# Reshaping a minibinder against a Microbulbifer ATPase

The target was an ATPase from Microbulbifer, possibly a single domain of it: MRTETLQDIIARTRNFHQQLQQRLKESGDASGDTRAALLLDYLCQFEQSLAELVTAIERGADGAALNTWCYEYLNKHPIDHLDADEVLPADAGPDRIMEMVMAYHNEVIGLYRFLHRRMETESSRELMANLKTLEEQQAMQMMQAANRLQDA

The starting design was a 72-residue minibinder: GDRDDDRDDDEREIRRAEAEYEELAEPFRSEMIRIARRSGISEDVLGEFERVADRMLEAFSRFLREYFEADR

Every structure here was computed, and every verdict on binding came from a prediction of interface quality, not from a measurement.

The site was a largely helical surface, met by two binder helices. The second laid F49, V52, M56, F60, F63 and Y67 along a mostly hydrophobic strip that included target L38, L39, Y42, F46, L53, I57 and L149. The first faced a more polar stretch bearing target N130, Q137, Q141, Q144 and R148. Each mutant was made from the best design so far, and its mutations were kept only if the modelled interface improved.

## M56L+R72W

The modelled interface deteriorated. In the second helix, L56 lay against target F46 and S49 as methionine had, while the binder's last residue found no stable partner as either arginine or tryptophan. Elsewhere, binder I41 lost target G60 and binder F68 lost target A152. Contacts at the mutated positions did not explain the setback, and the starting design stayed.

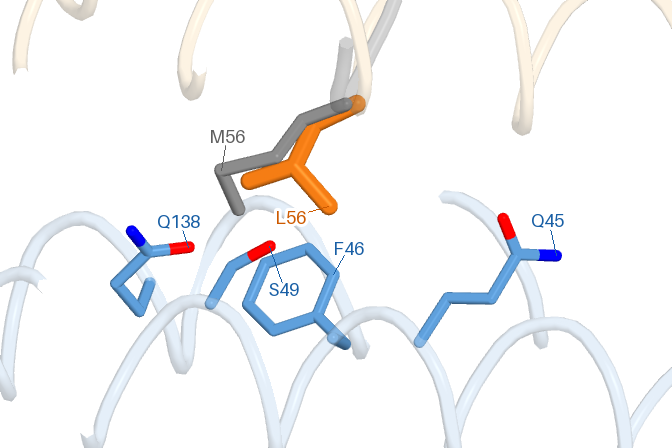
M56L near target Q45, F46, S49 and Q138, with the old side chain in gray, the new one in orange and target residues in blue. These views use one predicted model apiece and draw its polar contacts as dashes; the text counts only contacts that most of the models share.

## E13L+E20Q+M56Q+E66D

This mutant improved the modelled interface and became the best design so far. Binder positions 13 and 20 gave up their salt bridges to target R148, but Q20 hydrogen-bonded to target Q144 and R148. Binder Q56 traded contact with target F46 for a hydrogen bond to target Q138, and D66 stayed against target L38. Glutamine both donates and accepts hydrogen bonds, which may suit these polar partners, though no mutation was tested alone.

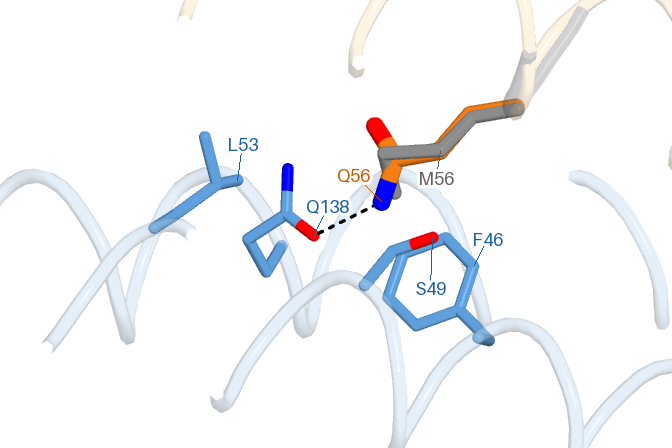
M56Q among target F46, S49, L53 and Q138.

## I41H+D44R

Again the modelled interface improved, and both mutations were carried forward. In the binder's loop, I41 had rested on target G60, whereas H41 only grazed target R59. Position 44 had no lasting contact before or after. The gains lay in the first helix, where F28, E31 and M32 met target Q138, T133 and L134, respectively, so the benefit may have been indirect.

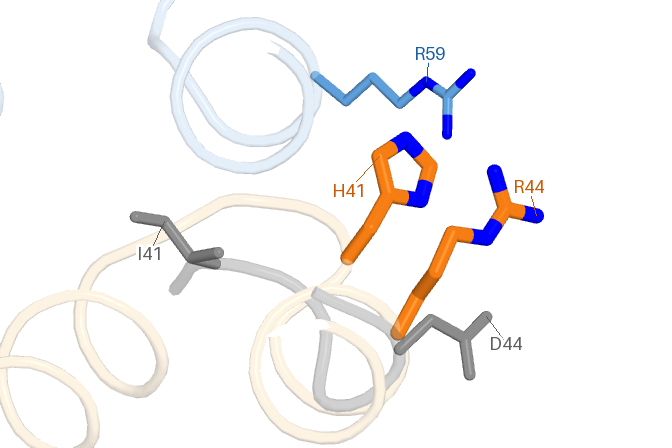
I41H+D44R near target R59, with the old binder laid onto the new pose.

## A17L+E69A

The modelled interface was essentially unchanged, so neither mutation was kept. Binder L17 leaned on target R148 just as alanine had, and position 69 remained without a steady partner. The larger side chain at 17 brought no evident advantage in this pairing.

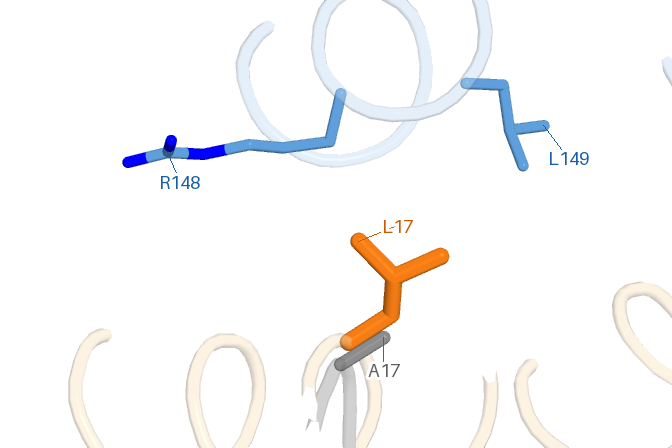
A17L beside target R148 and L149.

## P27L+E31H+G40S+D66N

These mutations left the modelled interface about where it was and were dropped. Binder S40 preserved glycine's hydrogen bond to target G60, a backbone interaction that needs no particular side chain, and N66 still met target L38. In the first helix, L27 lost proline's faint contact with target Q137, and H31 touched target T133 more lightly than glutamate had.

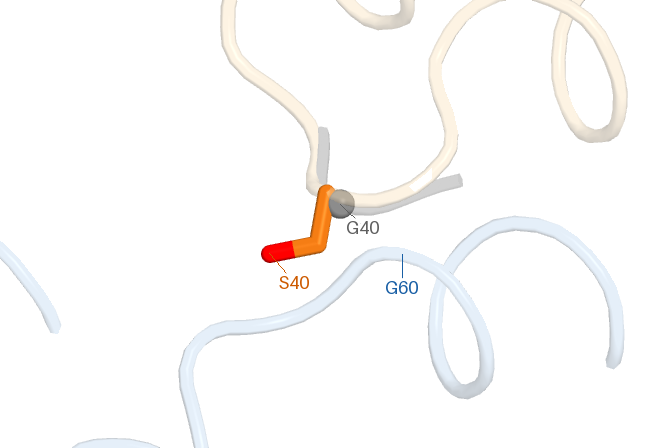
G40S next to target G60.

## E31D+I35R

The modelled interface held level, and the pair was set aside. The shorter D31 drew back from target T133. Binder I35 had sat against target N130, while the arginine replacing it merely brushed that residue and its neighbors. A new hydrogen bond from binder H41 to the backbone of target G60 may have helped offset the looser first helix.

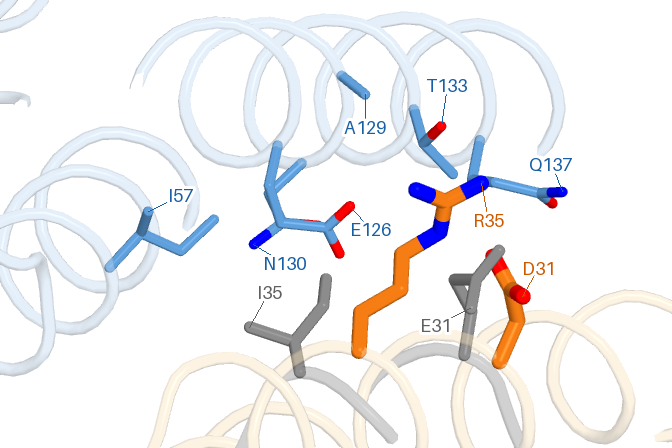
E31D+I35R with target I57, E126, A129, N130, T133 and Q137.

## F28T+R72L

Here the modelled interface deteriorated, and the mutant was discarded. The ring of binder F28 had spanned target L134, Q137 and Q138, of which threonine reached only Q137. Binder M32 also slipped off target L134. Since position 72 still made no stable contact, losing the ring was the likelier cause.

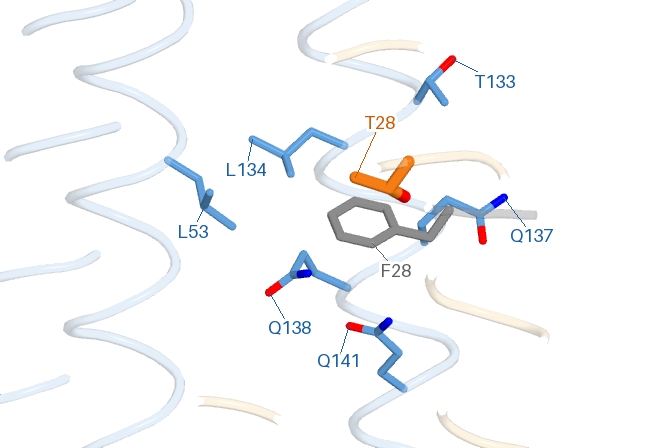
F28T facing target L134, Q137, Q138 and their neighbors.

## I35Y+F60W

The modelled interface deteriorated sharply, and neither mutation survived. Binder Y35 kept target N130 and added target E126. In the second helix, W60 retained target Y42 and A145 but lost target R148, and binder E31, S39 and Y67 also shed contacts. The bulkier rings may have disturbed how the helices sat, though their effects could not be separated.

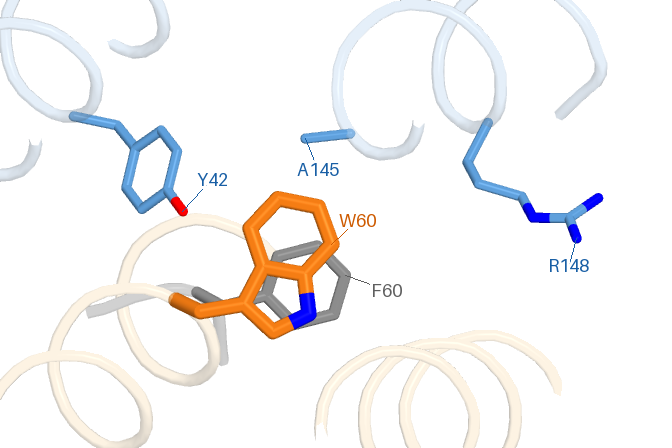
F60W beside target Y42, A145 and R148.

## Y21F+F60L

With this pair the modelled interface improved, giving a new best design so far. Both positions actually touched less: F21 lost tyrosine's contact with target Q141, and L60 kept target Y42 while releasing target A145 and R148. However, target R148 now lay against binder Q20 and L24 and formed a salt bridge with binder E23. Trimming the two side chains may have let that arginine settle against the first helix.

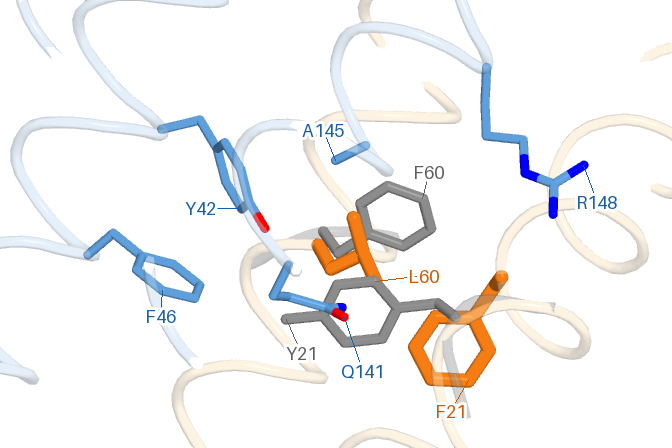
Y21F+F60L with target Y42, F46, Q141, A145 and R148.

## I35L+R44P+L60I+A70G

A large deterioration of the modelled interface ruled this mutant out. Binder I35 had by now come to lie on target T133, L134 and Q137, and leucine exchanged the last of these for target N130. Binder I60 still met target Y42, while G70 lost alanine's light touch on target T34 and L38. Such modest changes hardly explained the result. Proline and glycine both tend to destabilize helices, so the second helix may have suffered.

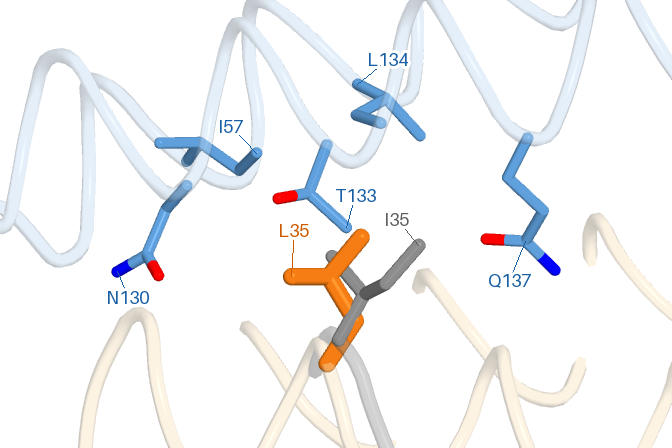
I35L among target I57, N130, T133, L134 and Q137.

## A25S+Y67W

No real change in the modelled interface followed, and the pair was not adopted. Binder position 25 stayed out of steady contact. W67 kept tyrosine's partners, target R35 and L149, while adding target P94 and a backbone hydrogen bond with target R35. Extra contacts were not enough to make a better design.

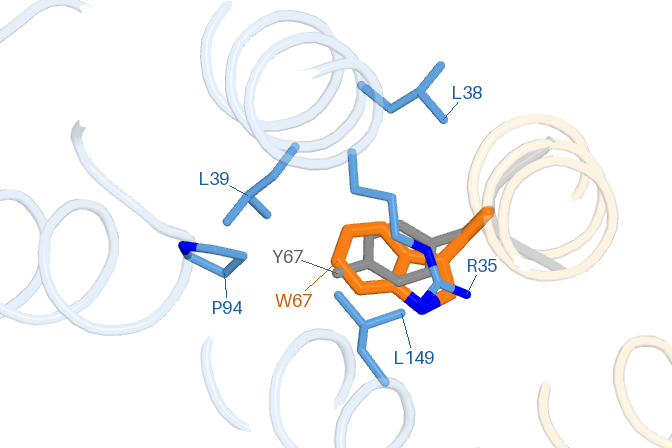
Y67W near target R35, L38, L39, P94 and L149.

## V45T+Y67W

Once more the modelled interface stayed level, leaving the best design so far in place. Binder T45 skimmed target A56 and G60, like the similarly shaped valine. W67 repeated its added contacts and also hydrogen-bonded to the backbone of target L149. Two neutral results with different companions suggested that tryptophan was tolerated here but tyrosine sufficed.

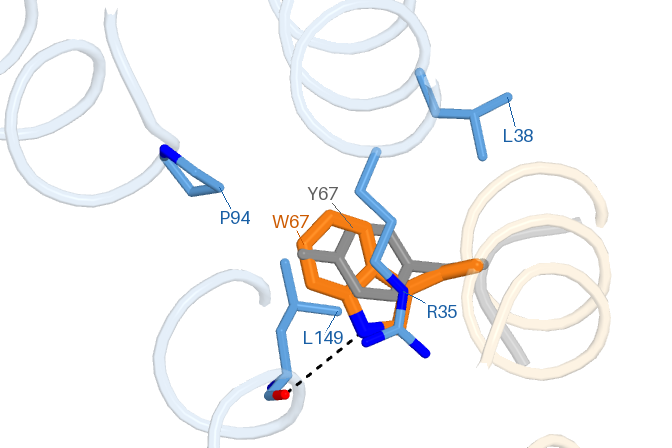
Y67W with target R35, L38, P94 and L149.

## V45T+A70L

The modelled interface neither improved nor deteriorated, so these mutations were left behind. Binder T45 again made only glancing contact. Near the end of the second helix, L70 settled onto target T34, R35 and L38, a patch alanine had scarcely reached. Binder D71 lost target R35, however, so one contact may simply have replaced another.

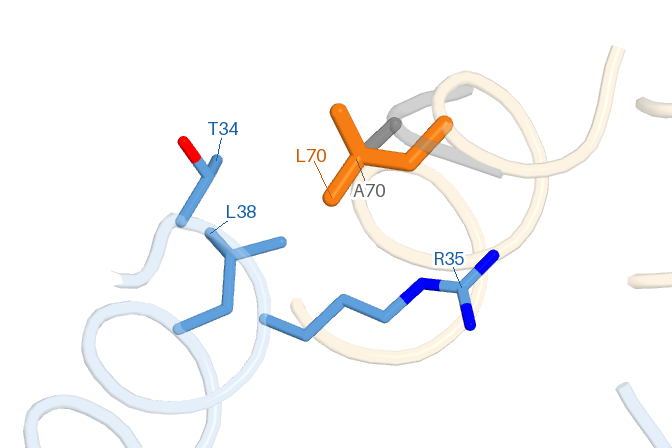
A70L beside target T34, R35 and L38.

## I35R+F63W

This pair made the modelled interface deteriorate and was rejected. Arginine at binder position 35 gave up isoleucine's fit against target T133, L134 and Q137 for a hydrogen bond to target N130. W63 kept phenylalanine's partners, adding target A145 and a hydrogen bond to the backbone of target L38. Meanwhile target R148 parted from binder Q20, E23 and L24. I35R had been neutral alongside E31D in an earlier design, so the cost could have come from W63 or from the changed surroundings of position 35.

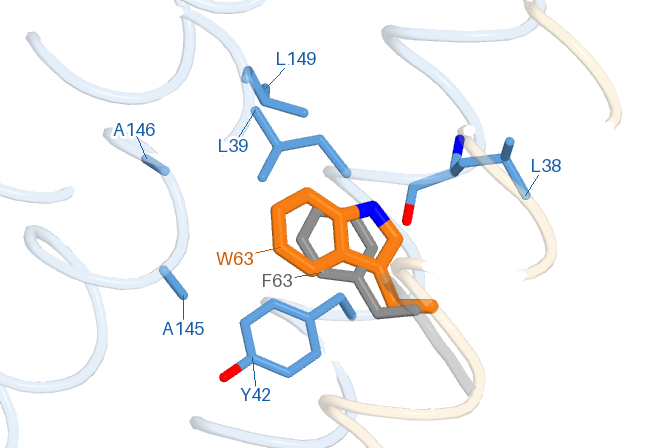
F63W among target L38, L39, Y42, A145, A146 and L149.

## F49W+F63V

The modelled interface deteriorated severely, and the mutant was dropped. Binder F49 had reached target L53, A56, I57 and L134, but tryptophan held only the first. The smaller V63 lost target L39. The binder also shifted on the target, and E23 and L24 lost target R148. Too much bulk at one hydrophobic anchor, too little at the other, or both could account for this.

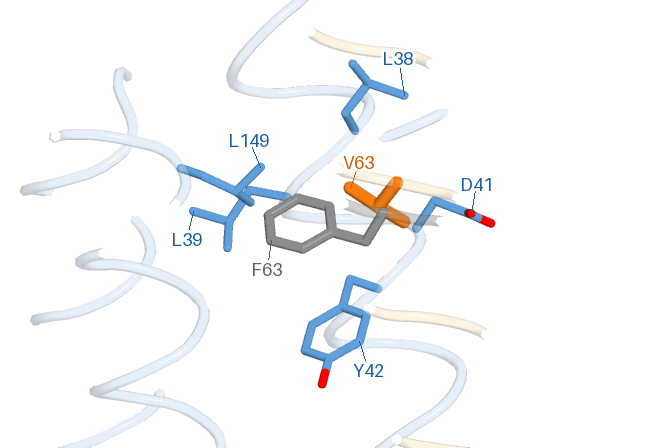
F63V facing target L38, L39, D41, Y42 and L149.

## F28T+S39A+H41Y+L60F

Together these mutations caused a steep deterioration of the modelled interface, and none was retained. Binder T28 kept target Q137 but lost target Q141, while position 39 remained marginal. Y41 gained a firmer contact with target G60 and a hydrogen bond to target N130. The restored F60 regained target A145, yet binder E23 and L24 lost target R148. Earlier results cast suspicion on both F28T and L60F without isolating either.

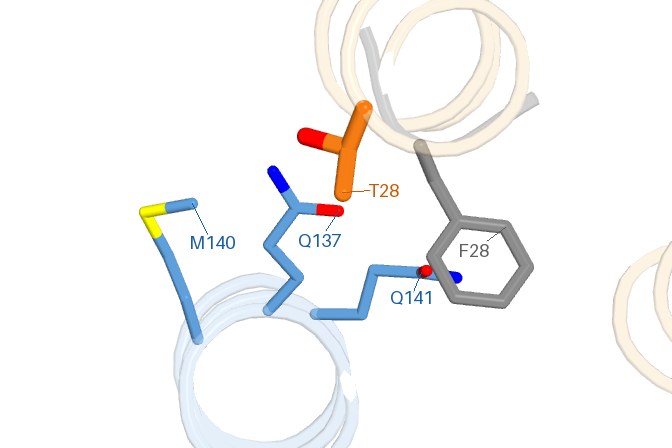
F28T near target Q137, M140 and Q141, with the old binder laid onto the new pose.

## F28L+V52W

The modelled interface deteriorated, so this pair was not kept. Binder L28 touched target L134 in place of target Q137 and Q141. W52 held valine's partners, target S49 and L53, and extended to target Q138. The binder moved, and its Q20, E23 and L24 lost their hold on target R148. Redistributing bulk between the helices may have unseated the first one.

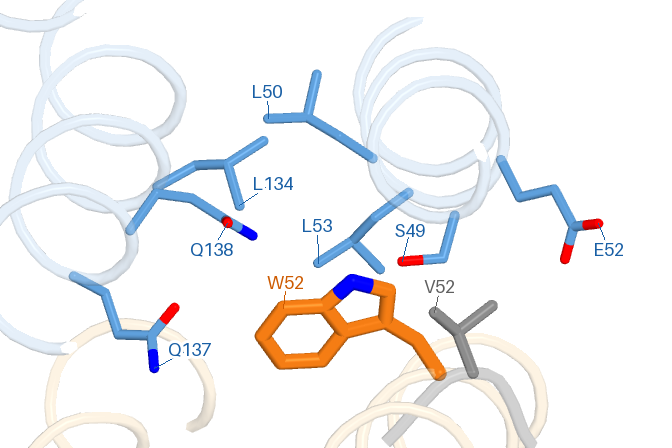
V52W with target S49, L53, Q138 and nearby residues.

## The final design

The best design overall came from the Y21F+F60L mutant and carried E13L+E20Q+Y21F+I41H+D44R+M56Q+F60L+E66D. Its modelled interface was greatly improved over the start and was predicted with confidence.

Its sequence was: GDRDDDRDDDERLIRRAEAQFEELAEPFRSEMIRIARRSGHSERVLGEFERVADRQLEALSRFLRDYFEADR

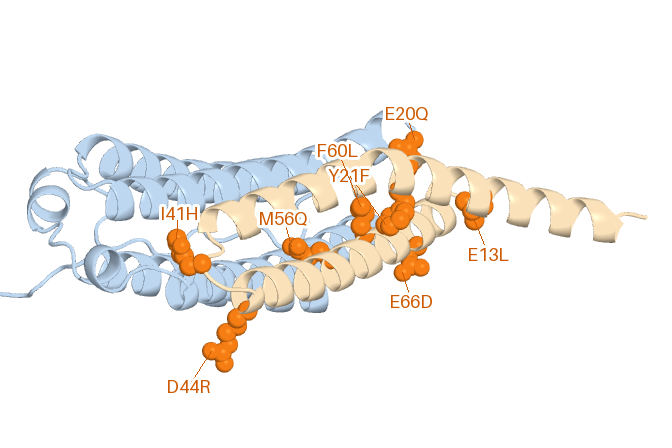
The final complex, with the target in pale blue, the binder in pale orange and side chains that differ from the start as orange spheres.

## What this target wants from a binder

Along the second helix, the predictions favored well-fitted hydrophobic side chains: F49 against target L53, A56, I57 and L134, V52 against target S49 and L53, L60 against target Y42, and F63 against target L38, L39, Y42 and L149. Either tyrosine or tryptophan served at 67, beside target R35 and L149. Polar partners completed this face, with binder R55 bonding to target S49 and E52, Q56 to target Q138, and D71 to target R35.

On the first helix, they favored phenylalanine at 28, lying across target Q137 and Q141, and the best design retained isoleucine at 35 against target T133, L134 and Q137. Binder Q20, E23 and L24 surrounded target R148 with an amide, a negative charge and a nonpolar surface, an arrangement disrupted in several poorer mutants.

The predictions argued against shrinking F28 or F63, placing tryptophan at 49, 52, 60 or 63, and putting proline or glycine into the second helix, although each warning rests on combined mutations. Mutants with larger side chains at the edges, at 17, 67 or 70, gained nothing overall. The favored binder kept its central anchors at a fitting size and offered polar partners to the target's glutamines and arginines.